# A nanobody against a DUF86 domain-containing protein

The target was a DUF86 domain-containing protein from Methanofollis.

Target sequence: MHDRERISVILADIDRYCADLKEFQIRSTDDLHDKKTYYAVSMVLFSLLNRVIDLGSEMVMGAALGTPATYRDIFRLLENDGIIDRELNRALSSLVYYRNLLSHEYHTFDESDLMEILTRLPQISYFVQQVRAALR

Starting nanobody, numbered sequentially along the chain: QVQLVESGGGLVQAGGSLRLSCAASGITISTSGMAWYRQDPGKQRALVARIHVSGSTAYDDSVKGRFTISRDNAKNTVHLQMNSLKPEDTAVYYCNARSLRDLRKYWGQGTQVTVSS

Computed backbone of the complex, before any changes:
């Protein structure tokens, strides 16, 4: 049985980070040329991606799907058990790549990477909506 | 109390069709991963077909093109349309649900499908 209180906190954090990102009104790489905006968006996205991984991890634990060997295993396990579909797995698993770039390969990370993460916000929102609907 | 009740099994000649139904209560199938599994004597249950919350489906290779999983959210029911049945399809078929609400698995009691040659 998963921890509904911990899940609720994670969902609230995701909602807050998504709202922060919406306030930045990022539409293209041109909006990311300002250094303050670039670093603020980078930090919010890093925080958002970590919370999405946390949500997936809580679901793996709650469903007793074993211990993931990697962050990518989290979403693979959820797909294999029918919790998320293949399209959502691919979208969320791609975020692990960008989260690792933000933490380990920062000097090779740029505005185009940020835009790629931002294109996946609708899939994050969909994932959150599915979890919220199940908890109502 | 969650219950999954399978129906529609029986004896059918090879080449025939059956439609299995799984009526769910105590669980909302629109927020659950739903599946059909089969079990042969002495073996573990094996996935036959799955329908995700999104509506996307997945099938075991042996049934692709012959079986179709579907759901009716309004009736809270999942179906397995089994066409072009073969003797190898003979097994007990189980409805399975993975609830997003509590993340538990639920199983029906199974329905026997027997395909005669």
């Amino acid at each position: 049985m998963h921890d509904r209180e911990r899940i609720s906190v994670i969902l609230a954090d995701i909602d807050r980070y998504c709202a922060d990102l919406k306030e930045f009104q990022i539409r293209s790489t041109d909006d990311l040329h300002d250094k303050k905006t670039y670093y603020a968006v980078s930090m919010v996205l890093f925080s958002l991606l970590n919370r999405v991984i946390d949500l997936g991890s809580e679901m793996v634990m709650g469903a007793a799907l074993g211990t993931p060997a990697t962050y990518r295993d989290i979403f693979r396990l959820l797909e294999n058990d029918g919790i998320i579909d293949r399209e959502l797995n691919r979208a969320l698993s791609s975020l692990v790549y960008y989260r690792n770039l933000l933490s380990h390969e920062y000097h090779t990370f740029d505005e185009s990477d940020l835009m790629e993460i931002l294109t996946r916000l609708p899939q994050i929102s969909y994932f959150v909506q599915q979890v919220r609907a199940a908890l109502r | 109390q969650v219950q999954l009740v399978e129906s529609g099994g029986g004896l059918v000649q090879a080449g025939g069709s059956l439609r299995l139904s799984c009526a769910a209560s105590g669980i909302t199938i629109s927020t659950s991963g739903m599946a059909w599994y089969r079990q042969d004597p002495g073996k573990q249950r094996a996935l036959v077909a799955r329908i995700h919350v999104s509506g996307s489906t997945a099938y075991d290779d042996s049934v692709k093109g012959r079986f179709t999983i579907s759901r009716d959210n309004a009736k809270n029911t999942v179906h397995l349309q089994m066409n072009s049945l073969k003797p190898e399809d003979t097994a007990v078929y189980y409805c399975n649900a993975r609830s997003l609400r509590d993340l538990r698995k639920y199983w029906g009691q199974g329905t026997q499908v027997t395909v005669s040659s």

All structures and outcomes described here were computed, and none was tested in the laboratory.

## CDR2 and the target's D85

The first variant, R50I with S54L, was predicted to be harmful. In the parent, the starting nanobody, R50 hydrogen-bonded to the backbone of target N80 and D81 and lay against G82, while S54 hydrogen-bonded to target D85. Neither aliphatic replacement can form such bonds, which may explain why no reliable binding mode emerged.

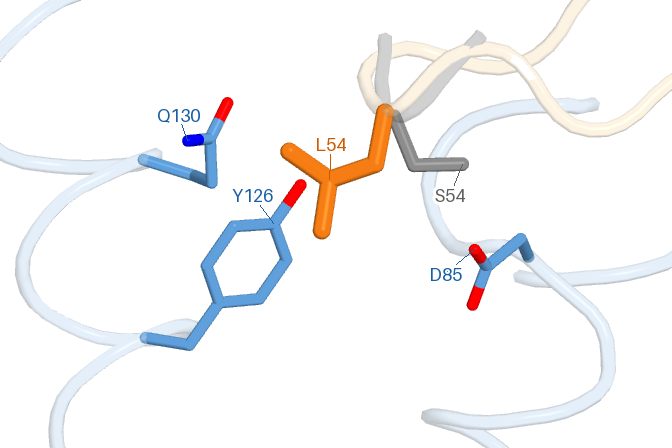
S54L, overlaid on the parent's pose near target D85, Y126 and Q130, with the old side chain gray, the new one orange and target residues blue. In every panel, a dashed line is a polar contact in that particular model; the text follows the consensus of the predictions, so the two can differ.

Pairing S54H with R101Y was also expected to give a weaker binder. Besides exchanging the small partner of target D85 for a ring, it removed a CDR3 arginine that hydrogen-bonded to the target backbone at A134, L135 and R136. Tyrosine would end the charge repulsion with nearby target R4, but could hardly reproduce those bonds. The complex became uncertain.

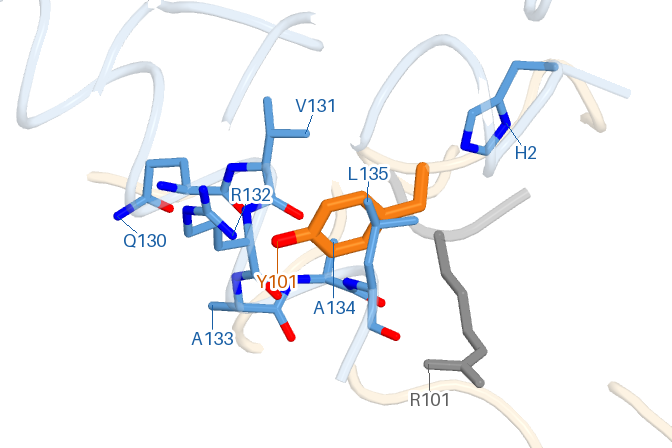
R101Y, overlaid on the parent's pose near target H2 and Q130 to L135.

S54D with R101N was predicted to be harmful too, and left the nanobody's position unresolved. Aspartate would bring a negative charge up to target D85, and asparagine lacks the reach of arginine. Either could have been responsible.

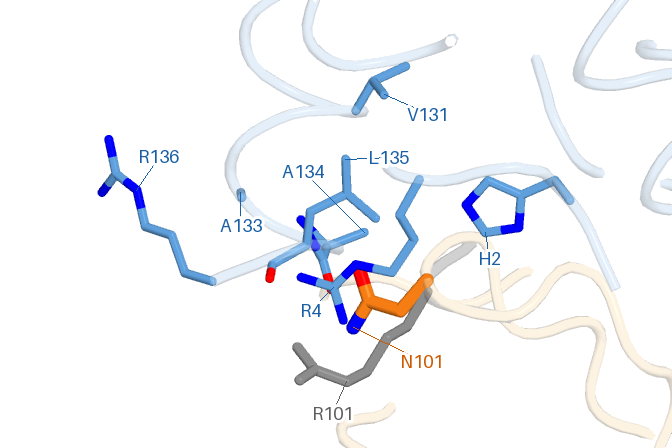
R101N, overlaid on the parent's pose near target H2, R4 and A133 to R136.

## CDR3 and the neighboring loops

The CDR3 variant D102Y with L103Y was expected to bind more weakly. Binder D102 only grazed target M1, H2 and G62, whereas L103 rested against H2, M59, G62 and A63. No dependable pose was found, perhaps because a surface suited to leucine could not accommodate the larger, polar-tipped rings.

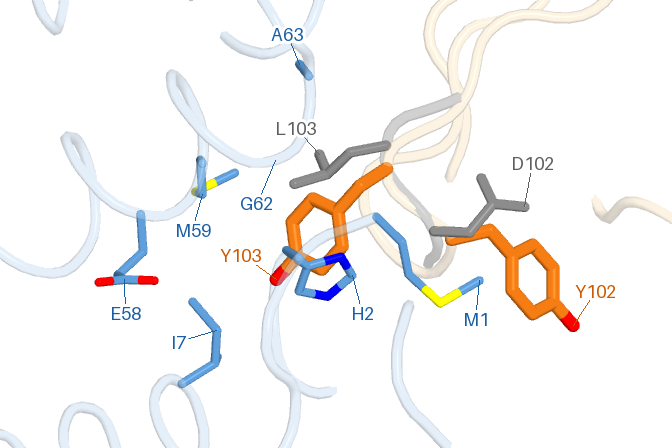
D102Y and L103Y, overlaid on the parent's pose near target M1, H2, M59, G62 and A63.

T31R together with R98S was predicted to do harm. T31, in CDR1, sat against target A133 and A134, which offer little to a long, charged side chain. R98, in CDR3, formed a salt bridge with target D81, hydrogen-bonded to the A63 backbone and leaned on I83. Serine would probably leave much of that space empty, and the variant could not be placed with confidence.

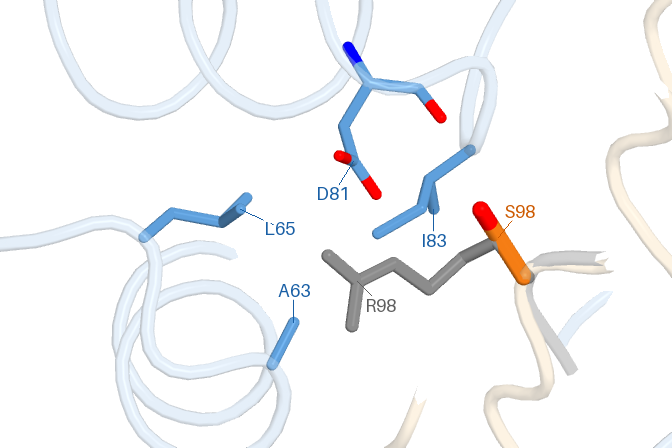
R98S, overlaid on the parent's pose near target A63, L65, D81 and I83.

A weaker binder was likewise expected from L100Y with L103Y. Binder L100 covered target I83 and A134, and L103 covered the patch around M59. Tyrosine keeps much of leucine's hydrophobicity but is longer and more rigid, so poor fit is a plausible reason that the pose was lost.

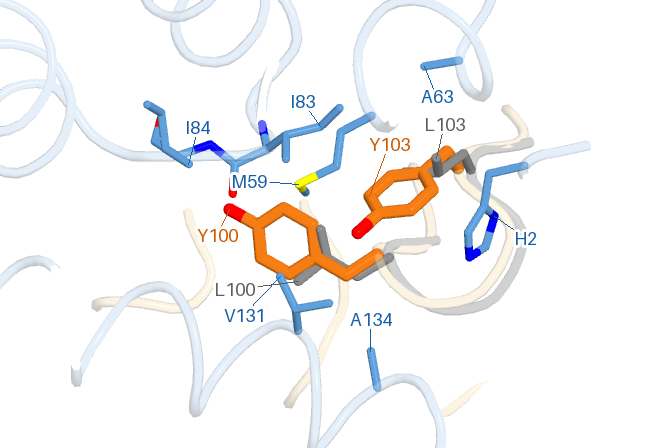
L100Y and L103Y, overlaid on the parent's pose near target M59, A63, I83 and A134.

R101Q combined with L103F was predicted to be harmful, with no trustworthy arrangement of the two proteins. Glutamine offers fewer donors than arginine to the target's C-terminal backbone, and phenylalanine brought a ring to the M59 patch, this time without a hydroxyl. Their effects could not be separated.

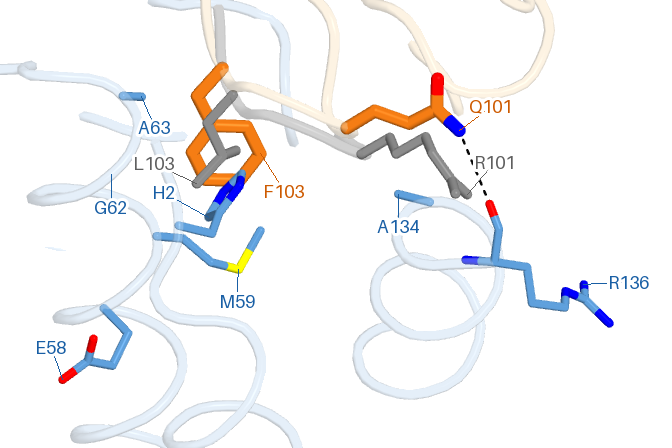
R101Q and L103F, with target H2, M59, G62, A63, A134 and R136.

## The rim of the interface

The conservative CDR2 pair R50K and S56A was expected to weaken binding. Lysine kept the positive charge but not the branched guanidinium group, which suits adjacent backbone carbonyls such as those of target N80 and D81. Binder S56 had only brushed target D85. The lysine is therefore the likelier cause of the uncertain complex, though it was never tried alone.

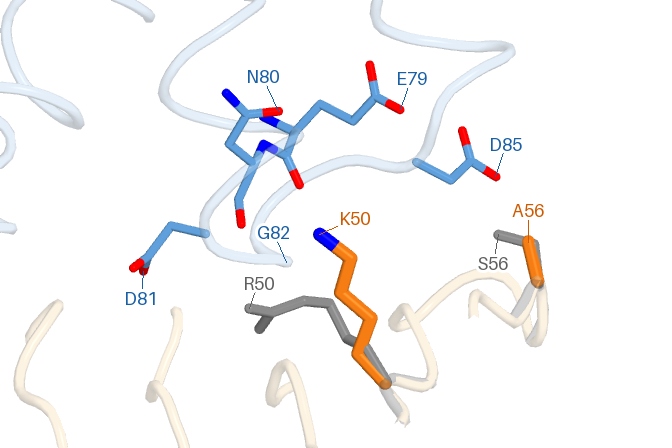
R50K and S56A, overlaid on the parent's pose near target E79 to G82 and D85.

On its own, R104W in CDR3 was predicted to be harmful. The arginine had made only glancing contact with target M1, so the contacts do not explain why the variant lacked a convincing pose. None of these variants displaced the starting nanobody as parent.

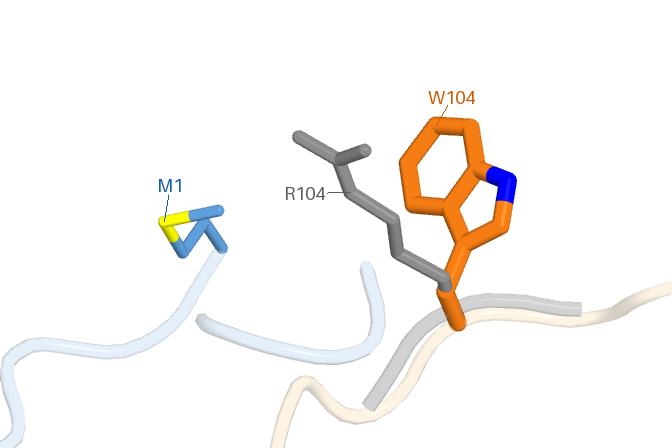
R104W, overlaid on the parent's pose near target M1.

## The target's D81 to D85 segment

H52F with S54N was predicted to be helpful, and this variant became the parent. Binder F52 lay against target G82, I84 and D85, as histidine had, but with a fully nonpolar ring. N54 kept the hydrogen bond to D85 and also reached target Y126. Both substitutions thus preserved an existing role while possibly improving the packing, and neither could be credited alone.

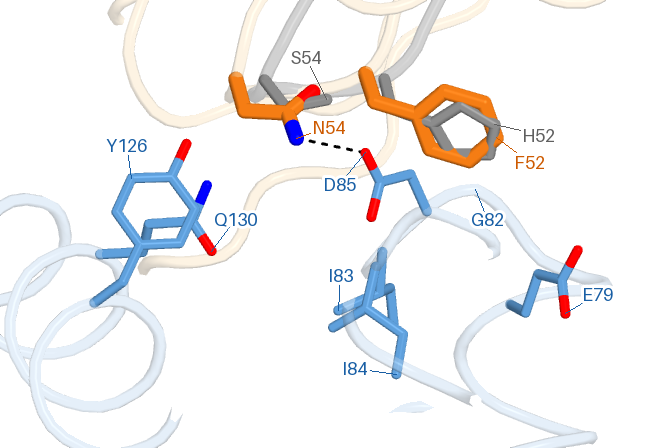
H52F and S54N, with target G82 to D85, Y126 and Q130.

F52D with V53N was expected to make a much weaker binder. It replaced the ring with a carboxylate close to target D85, and made polar a valine that had touched target Q130. Lost hydrophobic contact and charge repulsion could both account for the absence of a settled pose.

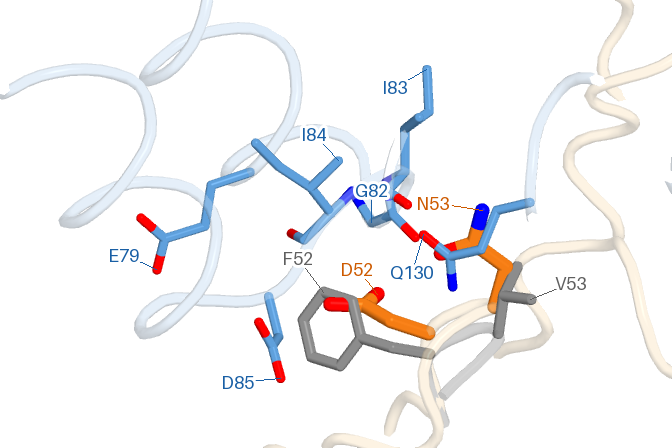
F52D and V53N, overlaid on the parent's pose near target G82 to D85 and Q130.

The single substitution R98Q was predicted to be very harmful. In this parent, binder R98 contacted target A63 and I83 and paired with D81. Glutamine gave up the charge while keeping a polar tip beside the nonpolar I83, an exchange that apparently could not sustain a well-defined complex.

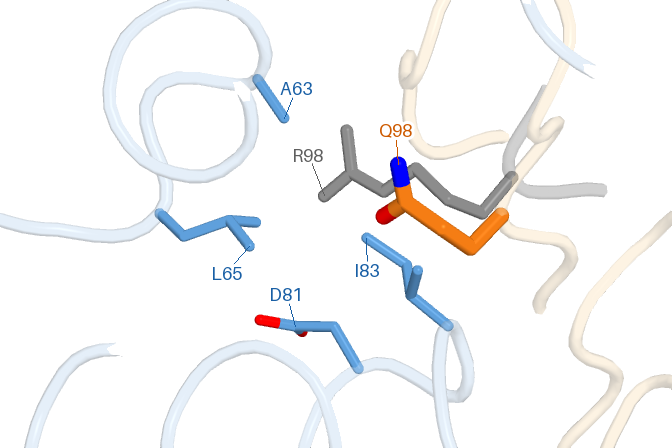
R98Q, with target A63, L65, D81 and I83.

A stronger binder was expected from K105R, which was carried forward. The CDR3 lysine already formed a salt bridge with target D81. Arginine retained it and added a hydrogen bond to the backbone of the same residue, suggesting that the broader guanidinium group made fuller use of the site.

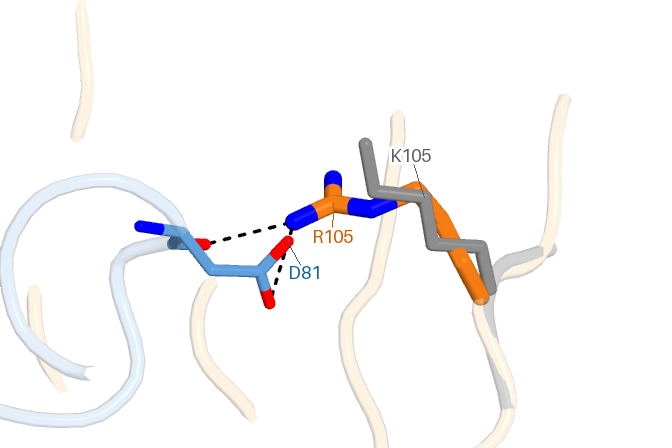
K105R, with target D81.

F52W with L103S was predicted to be very harmful, and the binding mode became unclear. Tryptophan enlarged the ring lying on target G82, I84 and D85, while serine withdrew most of the side chain that covered target M59, G62 and A63. Crowding at one site and underfilling at the other were both possible.

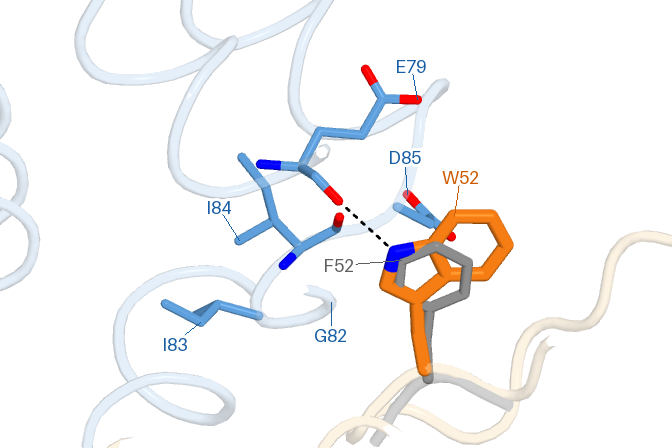
F52W, with target E79 and G82 to D85.

A far weaker binder was also expected from F52R with L103A. Arginine might in principle have paired with target D85, but it sacrificed the aromatic face against G82 and I84, and alanine left little to cover target M59. No credible pose appeared.

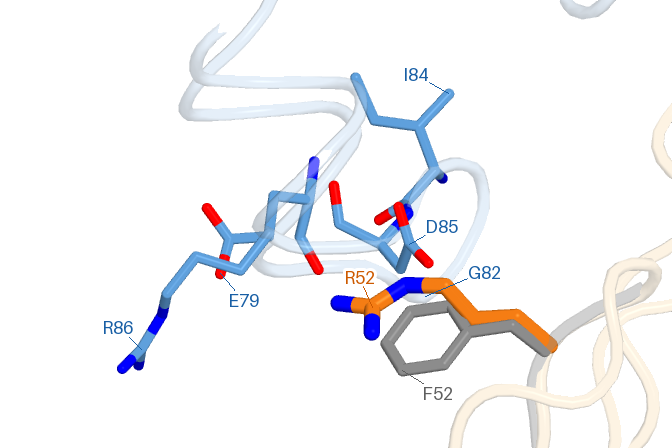
F52R, overlaid on the parent's pose near target E79, G82, I84, D85 and R86.

## CDR1 and the surface around target I83

T31M with R98V was predicted to be very helpful, and the variant became the new parent. M31 kept the contact with target A133 and A134, now through a longer hydrophobic side chain. V98 gave up the salt bridge and packed against target D81 and I83.

Other contacts shifted as well. Binder R50 settled against target D81, and V53 left target Q130 to touch I83 and form a main-chain hydrogen bond with G82. Binder R101 lost its packing on target A134 and its bond to the L135 backbone.

Unlike serine or glutamine at position 98, valine is compact and wholly nonpolar, and it may have let the nanobody sit closer to the target while R105 supplied the charge for D81. Its share of the gain could not be separated from that of M31.

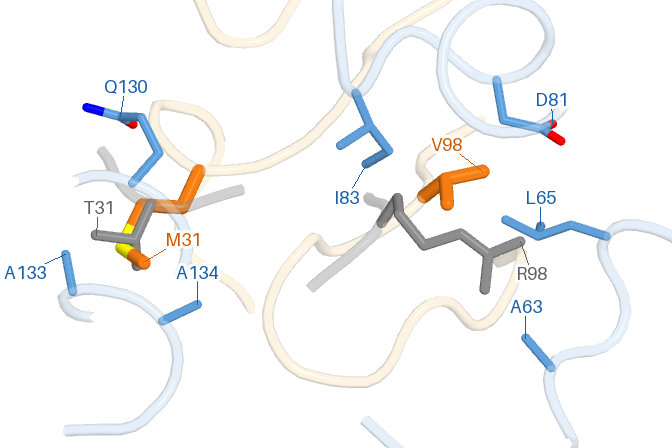
T31M and R98V, with target A63, L65, D81, I83, A133 and A134.

F52I alone was predicted to be very harmful, leaving no reliable complex. Isoleucine is hydrophobic too, so the surface formed by target G82, I84 and D85 seemed to need a particular shape, such as the flat ring that histidine and phenylalanine share.

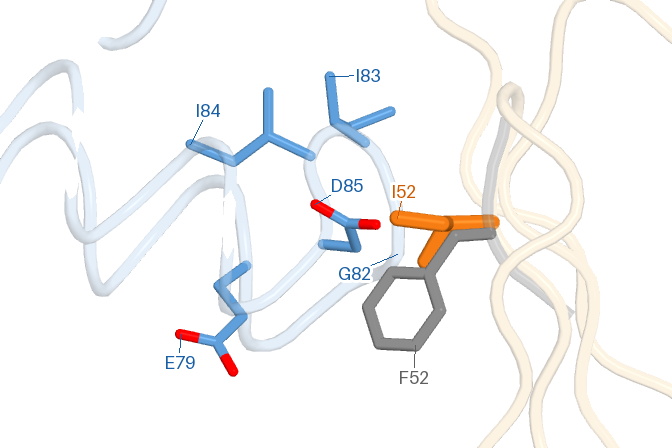
F52I, overlaid on the parent's pose near target E79 and G82 to D85.

G33Y with S99D was expected to weaken binding greatly. Binder G33, in CDR1, lay just within reach of target D81, G82 and I83, and S99, in CDR3, only skimmed I83. Such light contact need not mean spare room: a tyrosine could clash here, and an aspartate could be buried beside a nonpolar residue. The pose was again undetermined, and the parent was retained.

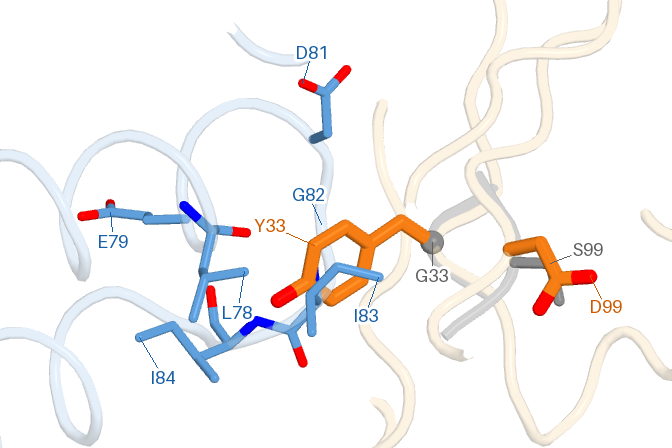
G33Y and S99D, overlaid on the parent's pose near target L78, E79 and D81 to I84.

## What the target asks of a binder

The best design carried T31M, H52F, S54N, R98V and K105R. Its interface was modelled with confidence, and it was expected to be a much stronger binder than the starting nanobody.

Final sequence: QVQLVESGGGLVQAGGSLRLSCAASGITISMSGMAWYRQDPGKQRALVARIFVNGSTAYDDSVKGRFTISRDNAKNTVHLQMNSLKPEDTAVYYCNAVSLRDLRRYWGQGTQVTVSS

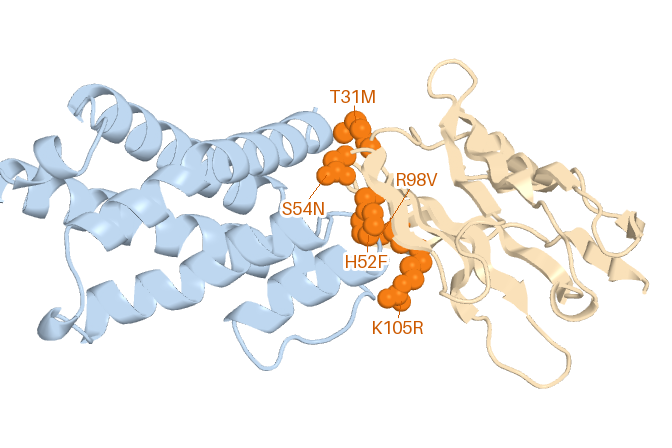
The final complex, with the target pale blue, the binder pale orange and the side chains that differ from the start as orange spheres.

The predictions favored a binder centered on the target's D81 to D85 segment. Target I83 was surrounded by the binder's aliphatic V53, V98, L100 and L103, with L103 also reaching target M59, L65 and L78. A flat ring of moderate size at binder position 52 suited target G82 and I84, and methionine at 31 lay against target A133 and A134.

Around this core, the favored polar groups were arginine at 105 for target D81, arginines at 50 and 101 for the target backbone at N80 and near the C-terminus, and small neutral donors at 54 and 56 for target D85.

The clearest substitutions to avoid, each tested alone, were F52I, R98Q and R104W. Evidence from pairs also argued, less firmly, against replacing R50, R101 or the CDR3 leucines, placing acids near target D85, and adding bulk or charge at binder positions 33 and 99.